Scientist: The target is a mycobacterial lipid/polyisoprenoid-binding YceI-like domain-containing protein: MVLVSTELSSGEWTLDTAASSIGFQAKAAFGMKVNGRFDRYESVITVGRSVAESAISAIVWTDSVDTGIKLRDEHLGADTVFATARFPTLEFRSTALVETPTGLNVSGTLRVRDISQSVTFHATRATTLGRPRYHATVVVSPKEYGISRRGTTKPVKVILDATLKRV

The starting design is an 80-residue minibinder: MTRREFLRALRRWERGDRRAFRAVRREYRAAPGAEAMLLRAISRRTGIPVRDLRDPDYPSTPRQRRARRAVARELRAEFA

Predicted complex (target, then binder):
């Protein structure tokens, strides 16, 4: 078994948006699954001398949400959900990064609307002869961010497919 | 169509205007497979066959009509 734990040299990295995705799976009426994505986001990944000395931040524009149904996308931007007119972005900032045999445990603060909550997830490393890649899933509860409308309170599974490139 | 028009179509469908459901279905056709999934879900909840949900003149029982009204309210809540 070969684990390549350091494909990242010290310095600044970002997500290659053409080869990355920020997606989600949620439940809608009648238990129907909804797949969506955010098409516009930016990231700064600062790689220090060690994983512990590194940092991740990201912003995601909520008006880039795409569930395939325009009316749902408009509803998601409403004041009772993302409130995009007041809070155009979701924001993540790491607080701790811990290397594991399979990748990284990432802890940080996610802000949705005006509420910040701690989140922790595992990013699994894809070991290839290509650019550094990570996969993660994160369960997010809209209720923890003050989103209590029917149809938007069930947990959301966020799916991150991150391909990194040097800045 | 606008969100207000969509919600209005759902209210009309709830009240018995079965032709209003065509506008609802049209919005779901924009996403691959979404209309089919919606129709199957409604069929499970109401007992109305999918073929009949596509036909505004389908016959229905009082029980099916009550179930359809409940479904229309639930769907309206998703987009309200």

Where do they meet?

Colleague: Target F30 and M32 lie against binder helix 3, with helix 5 also covering F30. Target I69 and L71 meet binder aromatics, and target R72 pairs with binder E78. All structures and binding changes here are computed, with no measurement to confirm them. Each round mutates the reference, the best design so far.

Scientist: Is A30Q+M37Q expected to increase affinity?

Colleague: Yes, an increase is expected. In helix 2, Q30 reaches beyond the alanine to touch target I69 and hydrogen-bond to the target K70 backbone. In helix 3, Q37 keeps methionine's contact with target M32 and bonds to the target K33 backbone. Long amides plausibly suit these exposed backbone groups. The pair becomes the reference.

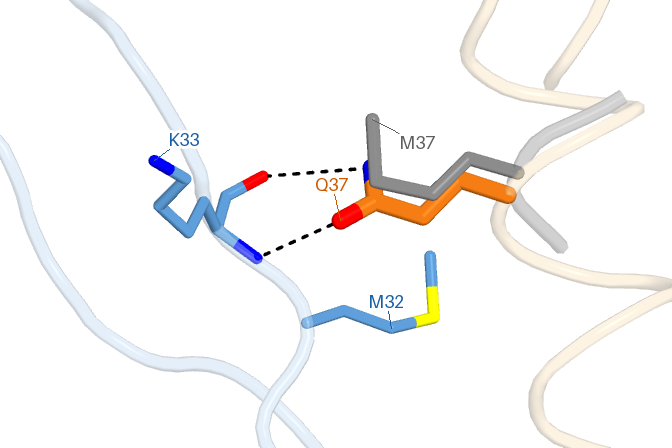
M37Q beside target M32 and K33, with the old side chain gray, the new one orange and target residues blue. In every panel, a dashed line is a polar contact in that particular model; the text follows the consensus of the predictions, so the two can differ.

Scientist: Is Q30N+A41M likely to gain or lose affinity?

Colleague: Likely to lose a lot. Asparagine, one carbon shorter, gives up target I69 and the K70 bond. M41 meets target F30 and M32 as alanine does, but may crowd them.

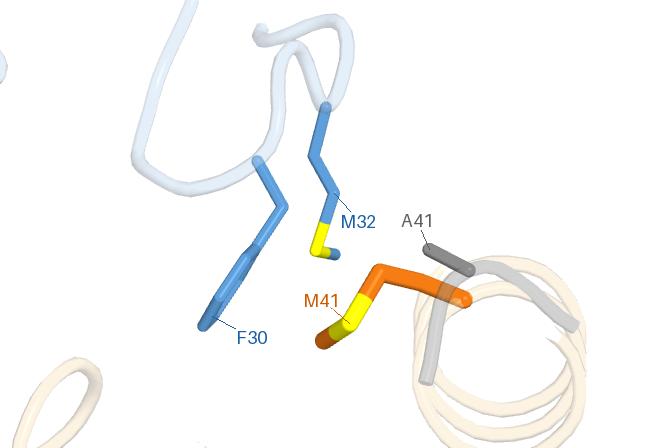
A41M with target F30 and M32.

Scientist: Would dropping Q37L+A41S mean missing a better binder?

Colleague: No, predicted binding declines. Leucine still touches target M32, but its side chain cannot hydrogen-bond to target K33. S41 keeps its neighbors while placing a hydroxyl against greasy side chains. Either could cost.

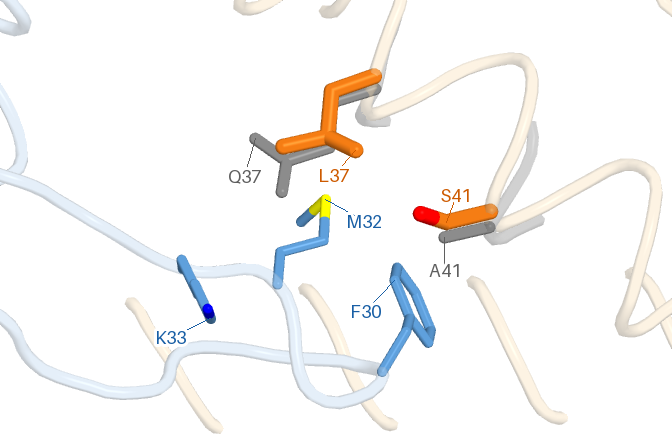
A41S and Q37L with target F30, M32 and K33.

Scientist: How would you classify A31F+A77W?

Colleague: Strongly affinity-reducing, by prediction. Binder loop residue 31 keeps target G68 but loses I69, and neighboring Q30 loses its hold, suggesting the ring doesn't fit. W77 merely retains alanine's contact with target R150.

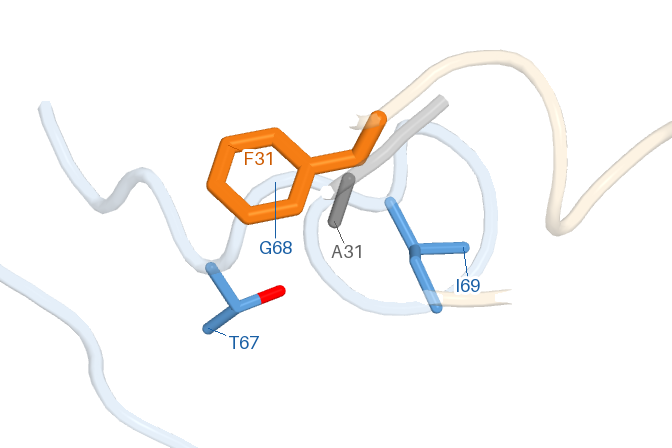
A31F with target T67, G68 and I69.

Scientist: Could T2E+F6L+E27Q+Q37R give a tighter hold?

Colleague: No, a much looser one is predicted, and the binder cannot be placed reliably. In the reference, binder F6 and E27 touch target L71, T2 grazes it, and Q37 bonds to target K33. Disturbing both patches may be too much.

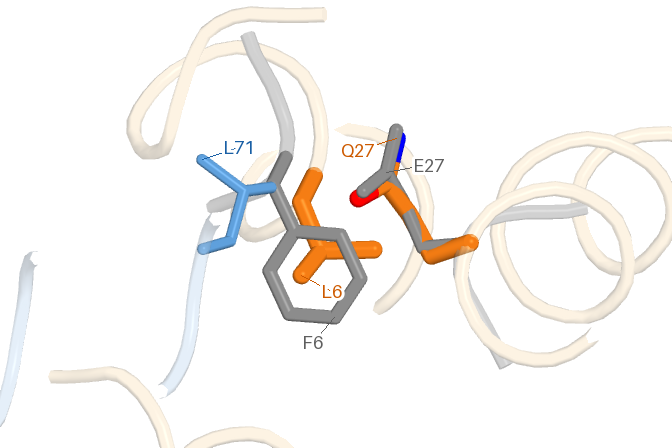
E27Q and F6L with target L71.

Scientist: Should I worry about R3W+R45L+V71F+A80E?

Colleague: Yes, binding is predicted to worsen sharply. W3 gains contact with target L71 and H75, L45 and F71 still meet target F30, and E80 bonds through the backbone to target R149. But binder Q30 loses target I69 and K70, so the added bulk may shift the binder.

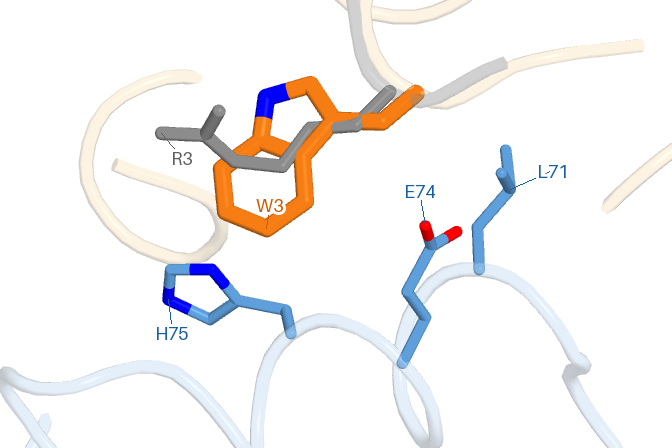
R3W with target L71, E74 and H75.

Scientist: Is M1Q+A80E expected to raise affinity?

Colleague: Yes, a rise is expected, and this becomes the reference. The contacts hardly explain it: Q1 still skims target L71, and E80 only brushes target H75. Target I69 trades binder Q30 and A31 for E27. An acidic tail may suit the nearby target arginines.

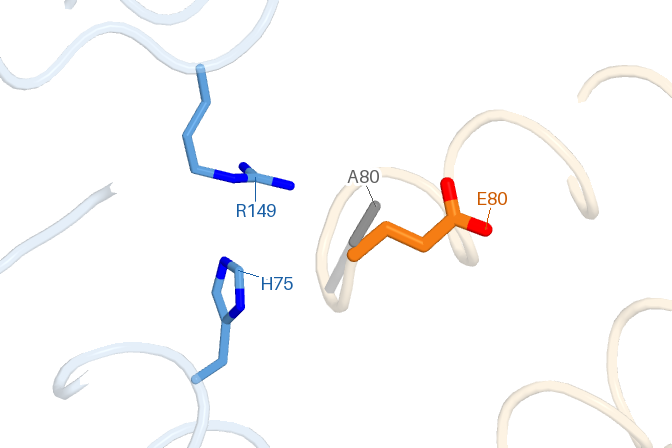
A80E with target H75 and R149.

Scientist: Does E27I+Y28N+A31W+L75Q gain or lose?

Colleague: It likely loses heavily, with no dependable binding arrangement. Isoleucine removes the carboxylate of E27, which bonds to the target L71 backbone. Asparagine and glutamine replace greasy cover on target I69 and F30, and tryptophan adds bulk by target G68. No single culprit emerges.

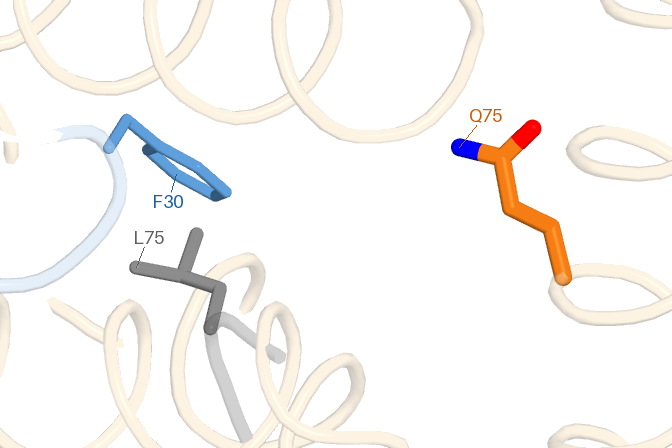
L75Q, laid onto the earlier design's pose, with target F30.

Scientist: Would skipping E27Q+Q37E+R45E+E80A mean missing a better binder?

Colleague: No, predicted binding falls steeply. Q27 still touches target L71 but loses the backbone bond and target I69. E37 keeps its bond to target K33, E45 stays against target F30, and A80 finds target R149 through the backbone. Position 27 is a suspect, though not isolated.

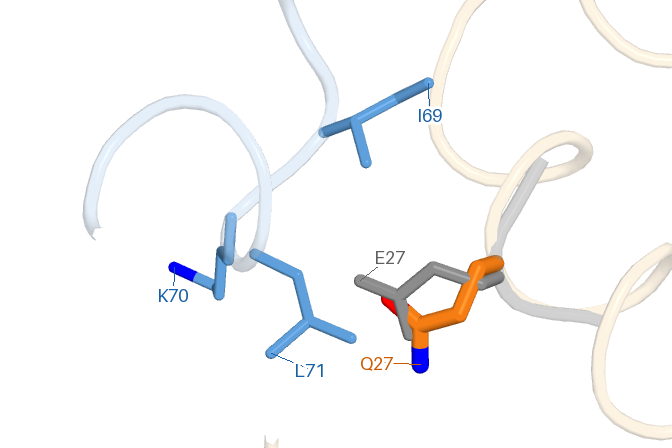
E27Q with target I69, K70 and L71.

Scientist: Is E27F+E74G enhancing, reducing or neutral?

Colleague: Affinity-reducing, as modelled. F27 gives up target L71 and only grazes I69, while glycine removes a side chain resting on target F30 and may loosen helix 5. Binder Q30 and A31 regain target I69, apparently without compensating.

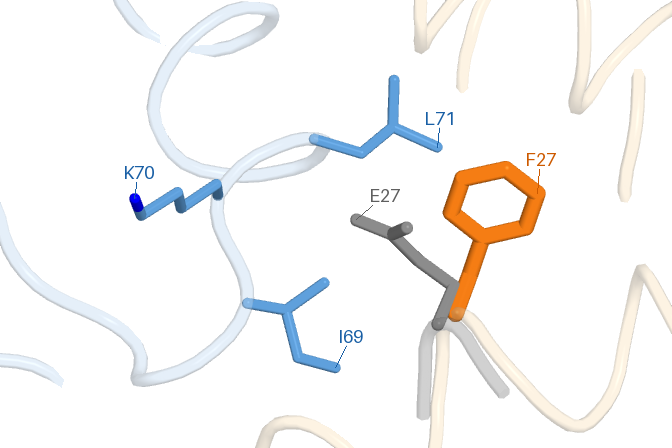
E27F with target I69, K70 and L71.

Scientist: Could A34F+E74Y+L75M+A77S tighten the hold?

Colleague: No, a far looser hold is expected, and the complex is uncertain. Binder E74 and L75 normally flank target F30, A34 skims target I69, and A77 bonds through the backbone to target R149. New rings may overfill that space.

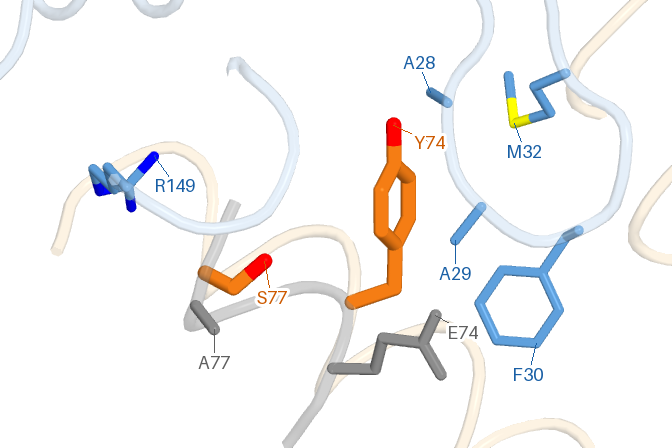
E74Y and A77S with target A28, A29, F30, M32 and R149.

Scientist: Might A41V+I42Q wreck binding?

Colleague: Yes, it is predicted to worsen greatly. V41 retains target F30 and M32, while Q42 loses isoleucine's faint touch on F30. Contacts explain little here; branched valine and a polar replacement for isoleucine may unsettle helix 3.

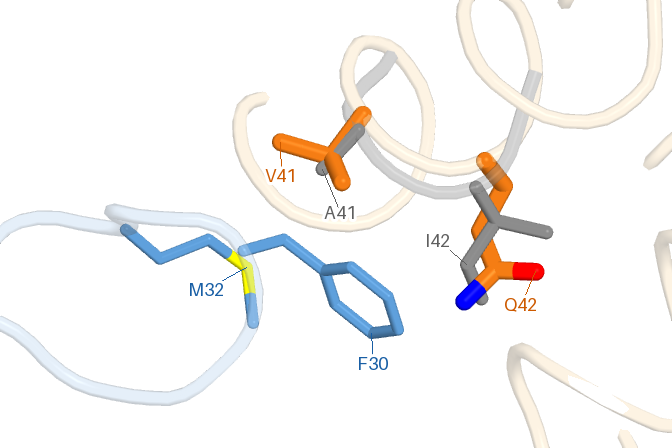
A41V and I42Q with target F30 and M32.

Scientist: Is T2M+L38E+R45L+F79N expected to increase affinity?

Colleague: No, a large decrease is expected, without a trustworthy placement. Binder L38 normally covers target M32, and F79 covers target L71 and R72, so making both polar plausibly strips hydrophobic contact. The mutations near target L71 and F30, at binder positions 2 and 45, can't be judged separately.

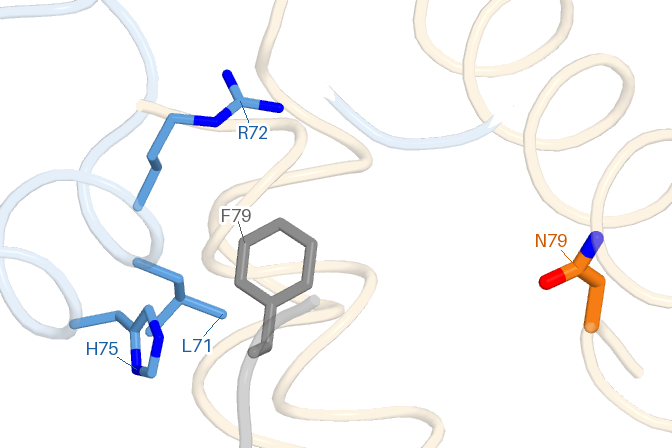
F79N, laid onto the earlier design's pose, with target L71, R72 and H75.

Scientist: Is Q30W+V71L likely to gain or lose?

Colleague: Likely to lose substantially. Tryptophan leans on target K70 but forfeits glutamine's backbone bond, possibly a poor trade. Binder L71 stays on target F30, and new F30 contacts from binder L38 and E74 don't rescue the pair.

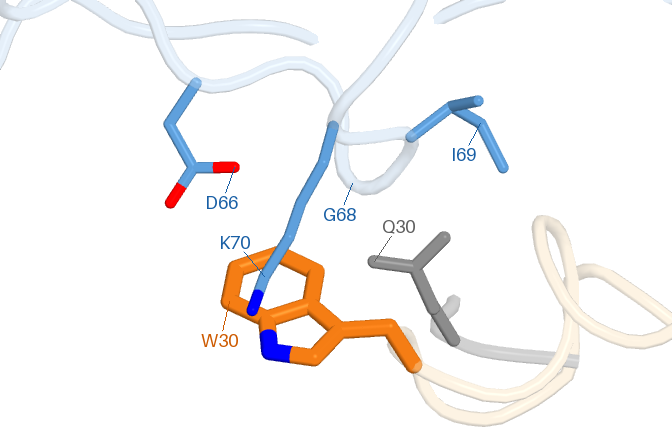
Q30W with target D66, G68, I69 and K70.

Scientist: If I drop Y28W+E78Y, do I miss a better binder?

Colleague: No, computed binding is far weaker. W28 still meets target I69, but neighboring E27 loses its backbone bond. Y78 touches a broad patch yet gives up the salt bridge to target R72 and the bond to the target A29 backbone. Charge probably matters more here than surface.

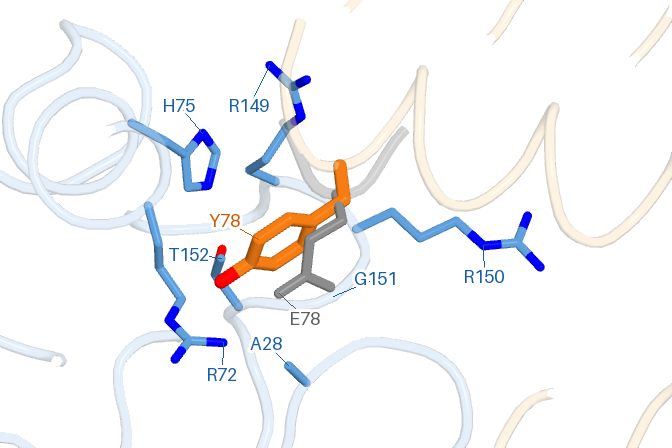
E78Y with target A28, R72, H75 and R149 through T152.

Scientist: How do you classify Q30E+R45E+Y58F+E80A?

Colleague: Affinity-reducing, in the prediction. E30 keeps the target K70 bond, E45 keeps target F30, and position 58 stays off the interface. A80 trades a brush with target H75 for a backbone bond to R149. The contacts give no clear reason, though the tail loses its acidic side chain.

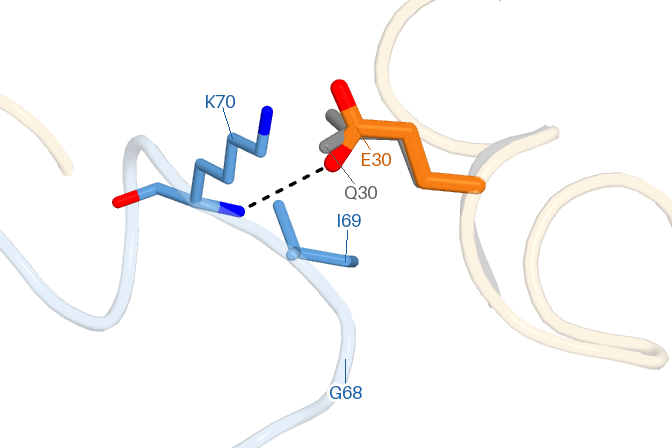
Q30E with target G68, I69 and K70.

Scientist: Could R3Q+R44K+R45E+Y58L give a tighter hold?

Colleague: Yes, a tighter hold is predicted, and all are kept. Q3 still grazes target L71, K44 and L58 make no lasting contact, and E45 touches target F30 as arginine does. Binder E80 gains a backbone bond to target H75. Less positive charge may suit this basic site, but R45E also appears in losing variants, so it can't take the credit alone.

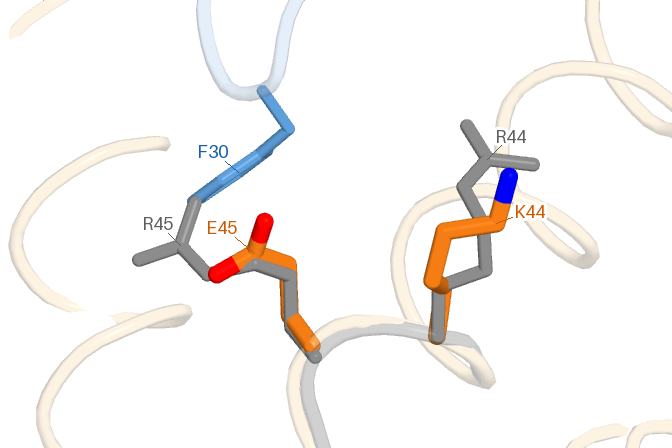
R45E and R44K with target F30.

Scientist: Which design comes out best?

Colleague: That one, carrying M1Q+R3Q+A30Q+M37Q+R44K+R45E+Y58L+A80E. It is predicted to bind far better than the start, with a confidently modelled interface in which binder E80 also forms a salt bridge to target R150.

Its sequence is: QTQREFLRALRRWERGDRRAFRAVRREYRQAPGAEAQLLRAISKETGIPVRDLRDPDLPSTPRQRRARRAVARELRAEFE

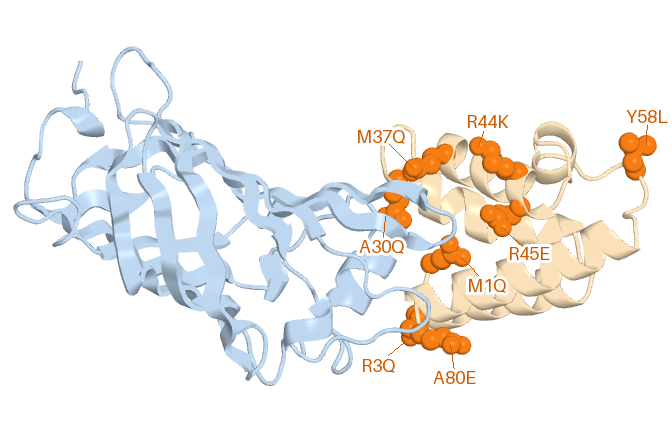
The final complex, with the target pale blue, the binder pale orange and side chains differing from the start as orange spheres.

Scientist: What does this target want from a binder?

Colleague: The predictions favor hydrophobic cover with well-placed polar groups around it. Binder V71 and L75 cover target F30, helped by E45 and E74; L38 and a small A41 meet target M32; and F6, Y28 and F79 cover target I69 and L71. Long polar side chains, E27, Q30 and Q37, reach the target backbone at L71, K70 and K33. Acidic E78 and E80 pair with target R72 and R150.

They disfavor bulk at binder positions 31 and 41, polar replacements in the hydrophobic cover, and aromatic rings in place of hydrogen bonds or salt bridges. Since every round combines mutations, each preference remains an inference.